The target was the [ribosomal protein bS18]-alanine N-acetyltransferase of Endomicrobiia, or possibly one domain of it.

Target sequence: MKLADFSRKYLNDIIEIEKLSFERPWTQDMFIASASNKKVNFKVALENGAVAGYCLYWIIAGETEILNIAVCPLRRRRSYAKAMLADVITKSQKENSKAVFLDVRSDNEAAKKLYFSAGFEQIGVRKKYYKNKDALLLRKNLQ

Starting antibody Fv, numbered sequentially along each chain: VH: QVQLVQSGAEVKKPGASVKVSCKASGYRFGGSFIHWVRQAPGQGLEWMGYIFLVGGLAKYNEKFRGKATMTSDTSASTAYMELSSLRSDDTAVYYCARSTRDMPAFEYWGQGTTVTVSS VL: DIVMTQSPSTLSASVGDRVTITCKASQDISDELAWYQQKPGKAPKLLISDADVLQSGVPSRFSGSGSGTEFTLTISSLQPDDFATYFCQQTYDDTWTFGQGTKLEIK

Folding the sequences together gives this model.
């Protein structure tokens, strides 16, 4: 398993994962535009050259925000999400970010377990955000 | 707590332009779509377009293509809408509103900016 | 564009009444419909998303139903604070079309 920077050769596979993962997927143009933003870190998880997942994040005013993260449903292993998350944390520490922020569905027990084991803590909840499911607001403090 | 705060009321002459700002606070800005909605006096709500903040990609209602320009400044957590070649029928309240991928409805709204175009 | 048509345009009612507002879409939009309340001089407020999901802080007397092309907003026992204009909106495609609005007035 390898983390690579985004390249247009991965785009079609990223779009397919996005469509399988989200009810309102980002469009191709949104991914391309995001990749052109120099503040965006766009990483791709590869297994034997095949796209297993992707993560977009940025560090603004000393805070890191995970903008989009997904693992291919057919390859959904904790190791891909864990590797992408470790990259976010390492980059954030190197750039002196104070914290990493993300949202997760309250019913996503696997993702919650991963984030809590990585030192994220719940800092809030948005009731009934995901079609009658709550969104948990999570923060990992880096200071 | 999430808030969208818009710039103040504007009075303009026909042919001028105006730029309305929408500053987000109380949450992280980048995962959002900022929409612009027009409401002419005594009329309903009319969707004008949005800007996808991460990529700076704007999408317009075709009625407003060429009239409205939507931009953002992520370091200032601010979205902008510029209206060009103003006419008296551009007199309206202009709202910004936020959606996300997982909540496409407009959960948060700015207070509105009144733009008056008079000769 | 998907056309959203509300009925009635104006509704007069008394405190305690049950009121119903209907929204029709020009095509199937599944459950992708939102309802908003707007009071004079104020921004709209989201009441209901996805046809029937009541938003946090919205009183339980509000409810939504419907799917496909026909949707209903119901207020089970009208309160003084409920006199306002109500809008539906499709959230199905990239045009985010609003209905024309229903003004709910005190009788």

All structures and effects on binding described here were computed, and none was measured experimentally.

The first variant combined VH Tyr108 to Ser with VL Thr91 to Ser, and computed binding stayed about level. The tyrosine had only grazed target Arg126, the threonine had no stable partner, and neither serine found one. With little contact at stake, the starting design remained the reference.

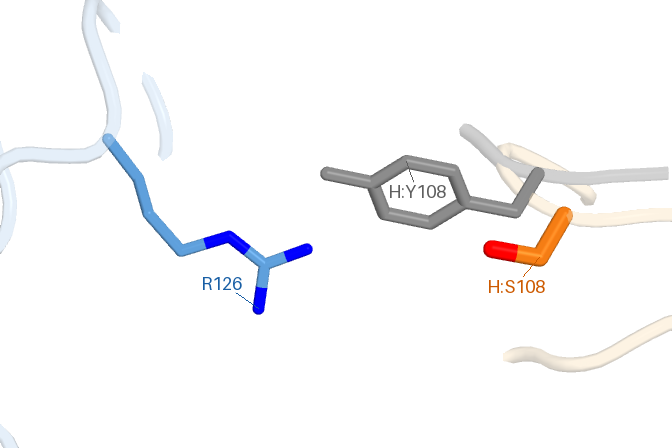
VH Tyr108 to Ser near target Arg126, with the old side chain in gray, the new one in orange and target residues in blue. Each close-up shows one of several predicted models, with close polar atoms joined by dashes; a bond that most other predictions lack is treated as absent in the text.

Changing VH Val54 to Tyr in CDR-H2 lowered computed binding. The backbone hydrogen bond to target Asn37 and the packing against target Leu67 both survived, and the ring also reached target Trp58. The contacts did not explain the drop, although the bulkier side chain may have fitted poorly.

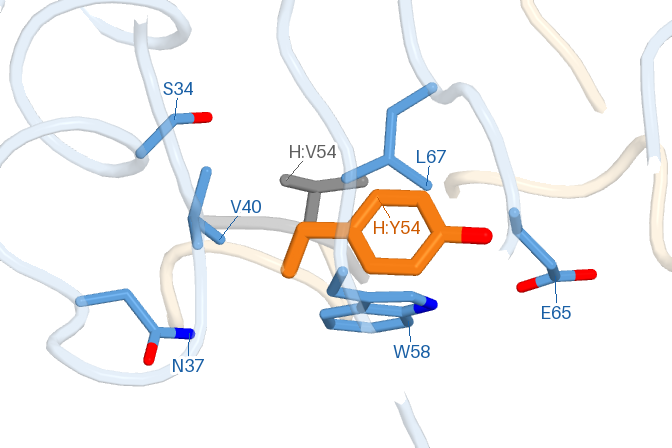
VH Val54 to Tyr among target Asn37, Trp58 and Leu67.

When VH Gly55 to Trp was paired with VL Val53 to Trp, computed binding fell sharply. The glycine had lain just within reach of target Ala33 and Ser34, while the valine had rested against target Asn132. The variant could not be placed reliably on the target, so its contacts were unknown, and neither change could be blamed alone.

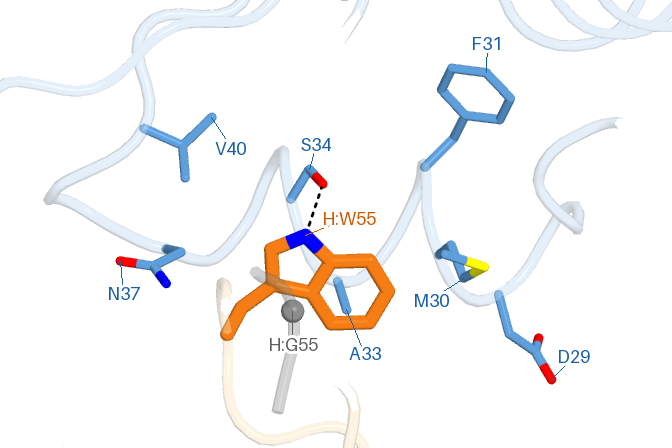
VH Gly55 to Trp, shown with target Met30, Ala33, Ser34 and Asn37.

VH Gly30 to Val, in CDR-H1, took computed binding down. Valine kept the backbone hydrogen bond to target Glu65 and added packing against that residue and target Leu67. Its branched side chain may have strained a loop shape that glycine adopted easily.

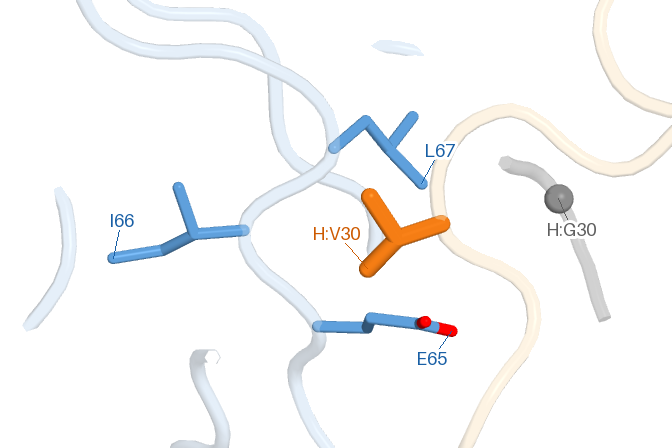
VH Gly30 to Val beside target Glu65, Ile66 and Leu67, with the old binder superimposed on the new pose.

With VH Arg28 to Tyr, computed binding hardly moved. Arginine had formed a salt bridge with target Asp103 and lain against target Glu65 and Phe101, whereas tyrosine merely brushed Glu65. These contacts apparently contributed little overall, perhaps because pairing charges also means stripping water from them.

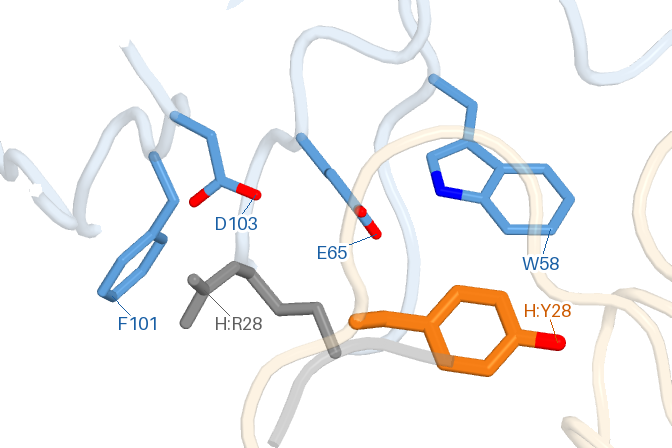
VH Arg28 to Tyr with target Glu65, Phe101 and Asp103.

The change of VH Asp102 to Asn in CDR-H3 left computed binding much the same. The neutral amide preserved the contact with target Tyr130 and added one with target Tyr129, suggesting that a negative charge was unnecessary beside these rings.

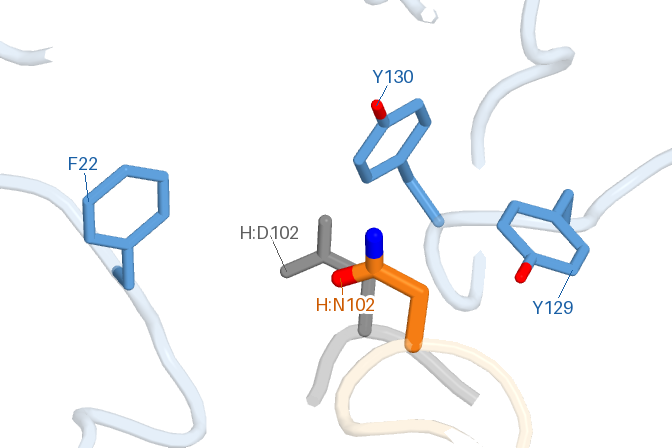
VH Asp102 to Asn next to target Phe22, Tyr129 and Tyr130.

VH Tyr108 to Phe made no appreciable difference to computed binding. Phenylalanine settled against target Arg126, which tyrosine had only skimmed. Since serine had also been tolerated, the position seemed to depend little on its ring.

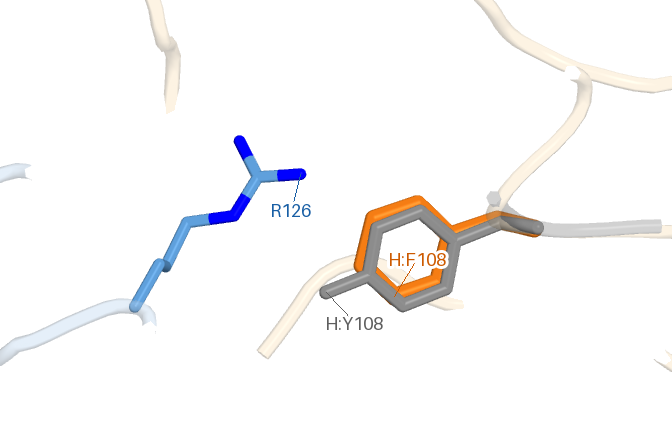
VH Tyr108 to Phe beside target Arg126.

After VH Gly55 to Met, computed binding dropped steeply. Where glycine had lightly approached target Ala33 and Ser34, methionine pressed against both and against target Trp26. Elsewhere, VH Arg28 gained a salt bridge to target Glu65 and left target Phe101. Together with the tryptophan variant, this suggested that CDR-H2 ran too close to the target helix for a large side chain, or needed glycine's backbone freedom.

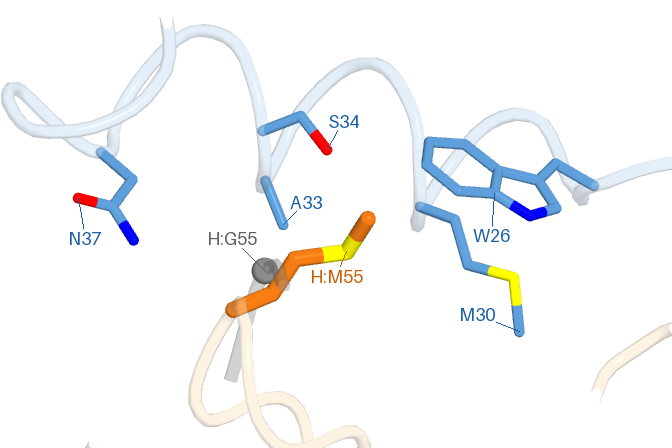
VH Gly55 to Met with target Trp26, Ala33 and Ser34.

A variant carrying VH Tyr50 to Met and VH Arg101 to Tyr showed a large fall in computed binding. VH position 50 lost a marginal contact with target Met30. At VH position 101, tyrosine still lay against target Arg24, Pro25 and Trp26, and it gained contact with Met30 and a hydrogen bond to the Pro25 backbone. However, it gave up arginine's salt bridge to target Glu18 and its packing against target Phe22. Either change, or both, could have caused the fall.

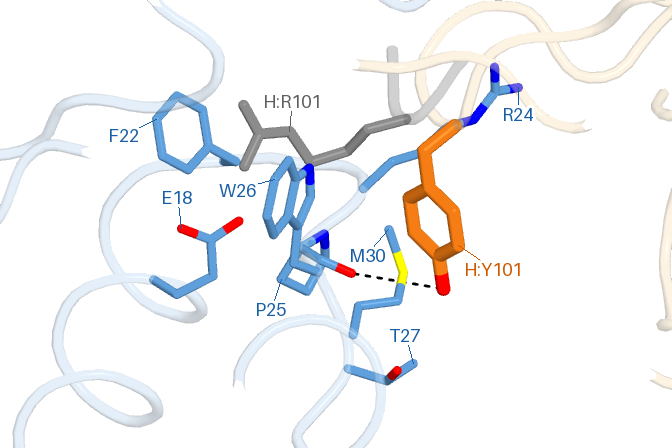
VH Arg101 to Tyr among target Glu18, Phe22, Arg24, Pro25, Trp26 and Met30.

VH Arg101 to His, made alone, held computed binding roughly steady. Histidine also lost target Glu18 and Phe22, but it hydrogen-bonded to the backbones of target Arg24 and Pro25 and packed against both, as well as target Trp26 and Met30. The salt bridge thus appeared replaceable by a compact polar ring with suitable partners.

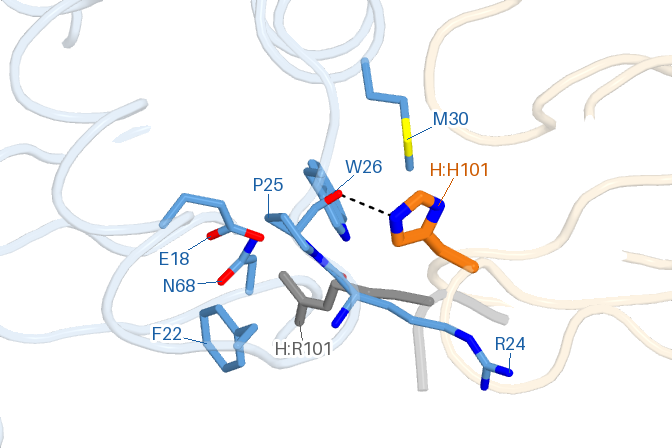
VH Arg101 to His among target Glu18, Arg24, Pro25, Trp26 and Met30.

In CDR-L2, VL Asp50 to Tyr left computed binding essentially unchanged. Both side chains rested against target Lys131, and the ring found no additional partner. None of the changes so far was carried forward.

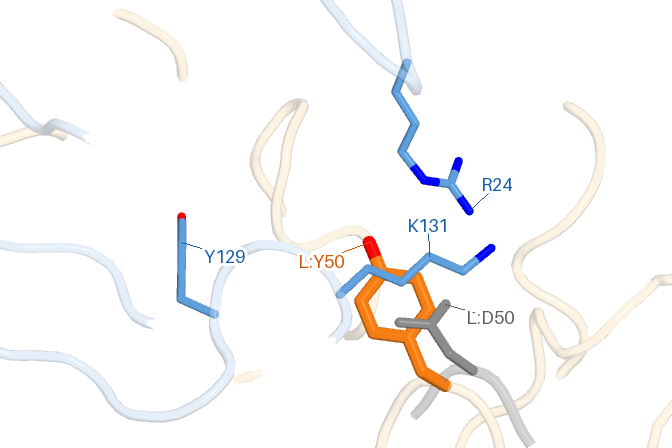
VL Asp50 to Tyr near target Arg24, Tyr129 and Lys131.

Changing VH Gly31 to Ile raised computed binding. Glycine had made only glancing contact with target Glu65 and Leu67, whereas isoleucine packed against the leucine, plausibly burying hydrophobic surface that had been left uncovered. Nearby, VH Arg28 lost contact with target Phe101 but gained a salt bridge to target Glu65 and a hydrogen bond to the backbone of target Ile66. This variant became the reference.

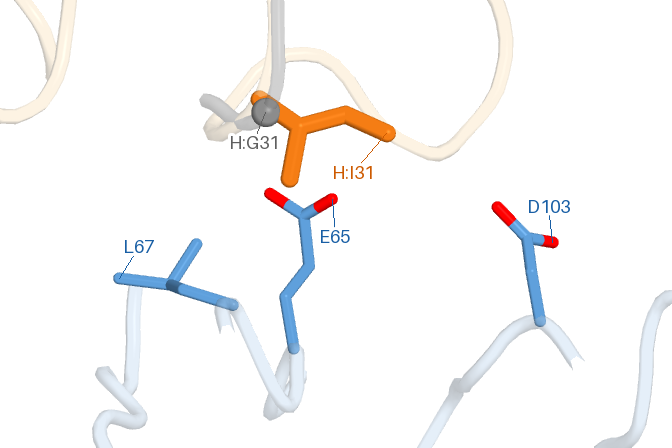
VH Gly31 to Ile with target Glu65, Leu67 and Asp103.

On that background, VL Gln55 to Arg sent computed binding up. Glutamine had made no lasting contact, but arginine hydrogen-bonded to the backbone of target Lys127. Its greater length probably brought a donor within reach of a carbonyl in this target loop. The change joined VH Ile31 in the reference.

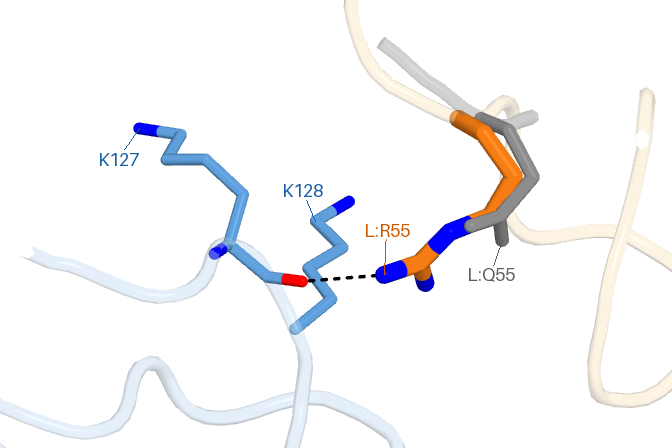
VL Gln55 to Arg beside target Lys127 and Lys128.

With VH Arg101 to Glu, computed binding went far down. Glutamate retained the packing against target Arg24, Pro25, Trp26 and Met30, but lost the hydrogen bond that arginine made to the Pro25 backbone in the current reference. Unlike arginine or histidine, a carboxylate cannot donate to a carbonyl, and its charge may also have been unfavorable near target Glu18.

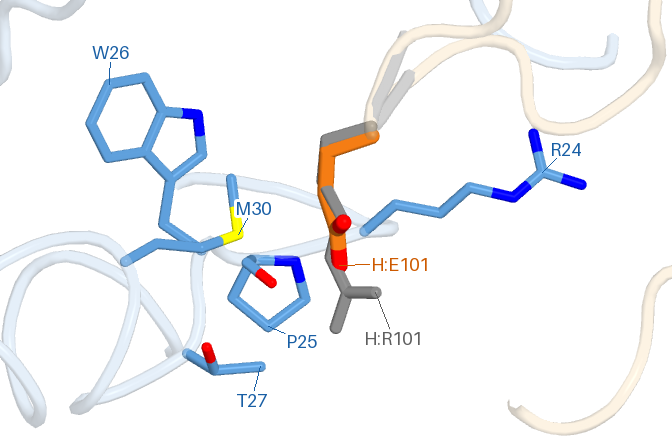
VH Arg101 to Glu among target Arg24, Pro25, Trp26 and Met30.

When VH Val54 to Ala was paired with VH Gly56 to Glu, computed binding rose. Alanine kept the backbone hydrogen bond to target Asn37 while shedding valine's contacts with target Trp58 and Leu67. Glutamate formed a salt bridge with target Lys39, where glycine had had no regular partner. Among other shifts, VH Leu57 reached target Ala33 and VH Arg101 regained its salt bridge to target Glu18. The new charge pair, reduced crowding or both may have helped, and the two changes entered the reference together.

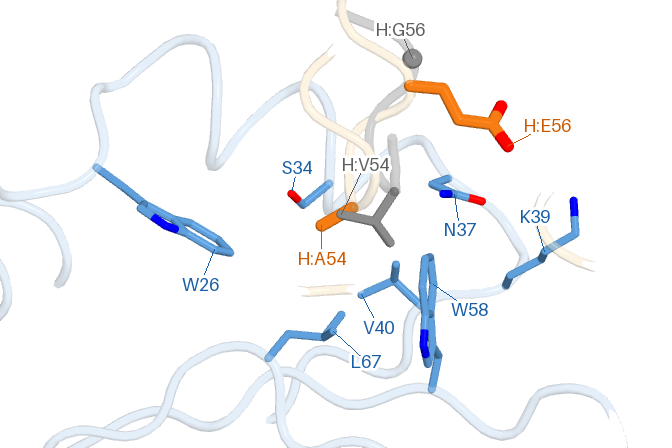
VH Val54 to Ala and VH Gly56 to Glu with target Asn37, Lys39, Trp58 and Leu67.

Combining VH Ala54 to Val with VL Val53 to Ser brought computed binding down. The restored valine kept the bond to target Asn37 and touched target Ser34, Trp58 and Leu67. In VL, serine traded packing against target Lys128 and Lys131 for a hydrogen bond to target Asn132. The result was consistent with a preference for a small residue at VH position 54, but the lost VL packing could equally have been responsible.

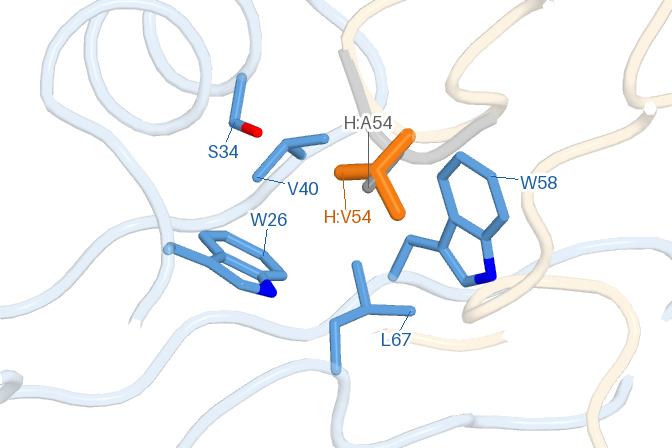
VH Ala54 to Val among target Ser34, Trp58 and Leu67.

VH Gly30 to Asn caused a steep decline in computed binding. Asparagine lay against target Trp58 and Glu65, but glycine's backbone hydrogen bond to Glu65 disappeared, as did the salt bridge from VH Arg28 to the same residue. As with valine, adding a side chain here seemed to disturb the fit of CDR-H1.

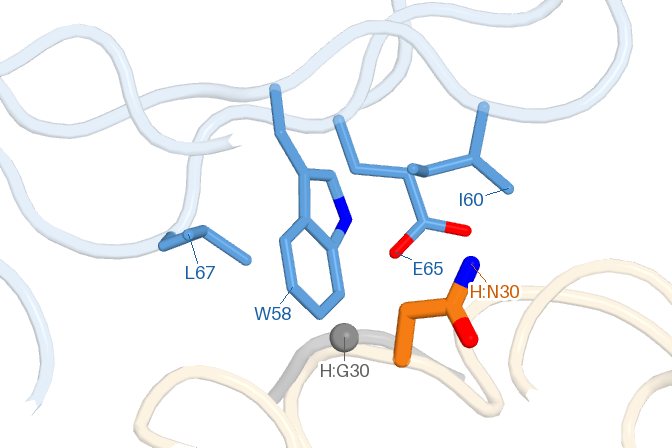
VH Gly30 to Asn near target Trp58, Ile60, Glu65 and Leu67.

The best design therefore carried VH Gly31 to Ile, VH Val54 to Ala, VH Gly56 to Glu and VL Gln55 to Arg. Its computed binding was far above that of the starting design, and its interface was predicted with confidence.

Final sequence: VH: QVQLVQSGAEVKKPGASVKVSCKASGYRFGISFIHWVRQAPGQGLEWMGYIFLAGELAKYNEKFRGKATMTSDTSASTAYMELSSLRSDDTAVYYCARSTRDMPAFEYWGQGTTVTVSS VL: DIVMTQSPSTLSASVGDRVTITCKASQDISDELAWYQQKPGKAPKLLISDADVLRSGVPSRFSGSGSGTEFTLTISSLQPDDFATYFCQQTYDDTWTFGQGTKLEIK

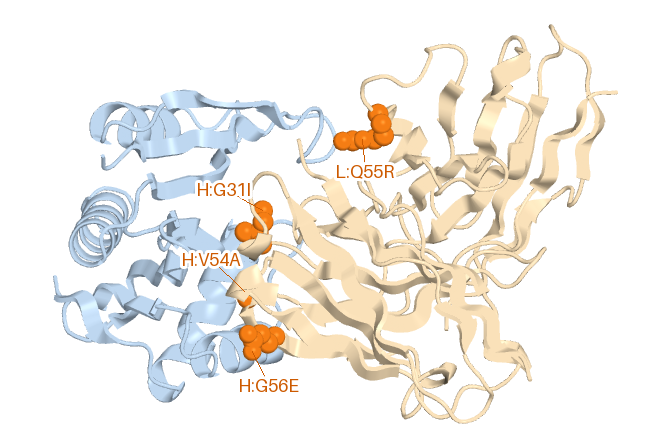
The final complex, with the target in pale blue, the binder in pale orange and side chains that differ from the start as orange spheres.

Overall, the predictions favored a binder that met the target strand bearing Glu65 and Leu67 with backbone hydrogen bonds from VH Phe29 and Gly30 and a hydrophobic side chain at VH position 31. Aromatic VH Phe33 and Phe52 covered target Met30, although neither was varied. Against target Arg24 to Trp26, VH position 101 did best with arginine or histidine, both able to pack and donate hydrogen bonds, while neighboring CDR-H3 residues engaged target Tyr129 and Tyr130. The predictions also favored a long donor at VL position 55 for the target backbone at Lys127 and Lys128 and, as a pair, a small residue at VH position 54 with an acidic one at VH position 56 facing target Lys39.

They argued against replacing the glycines at VH positions 30 and 55, placing a large ring at VH position 54 or putting a negative charge at VH position 101. VH positions 28, 102 and 108 and VL position 50 tolerated the changes tried without benefiting. Extra contact alone was a poor guide, since several larger side chains touched more of the target while computed binding went down.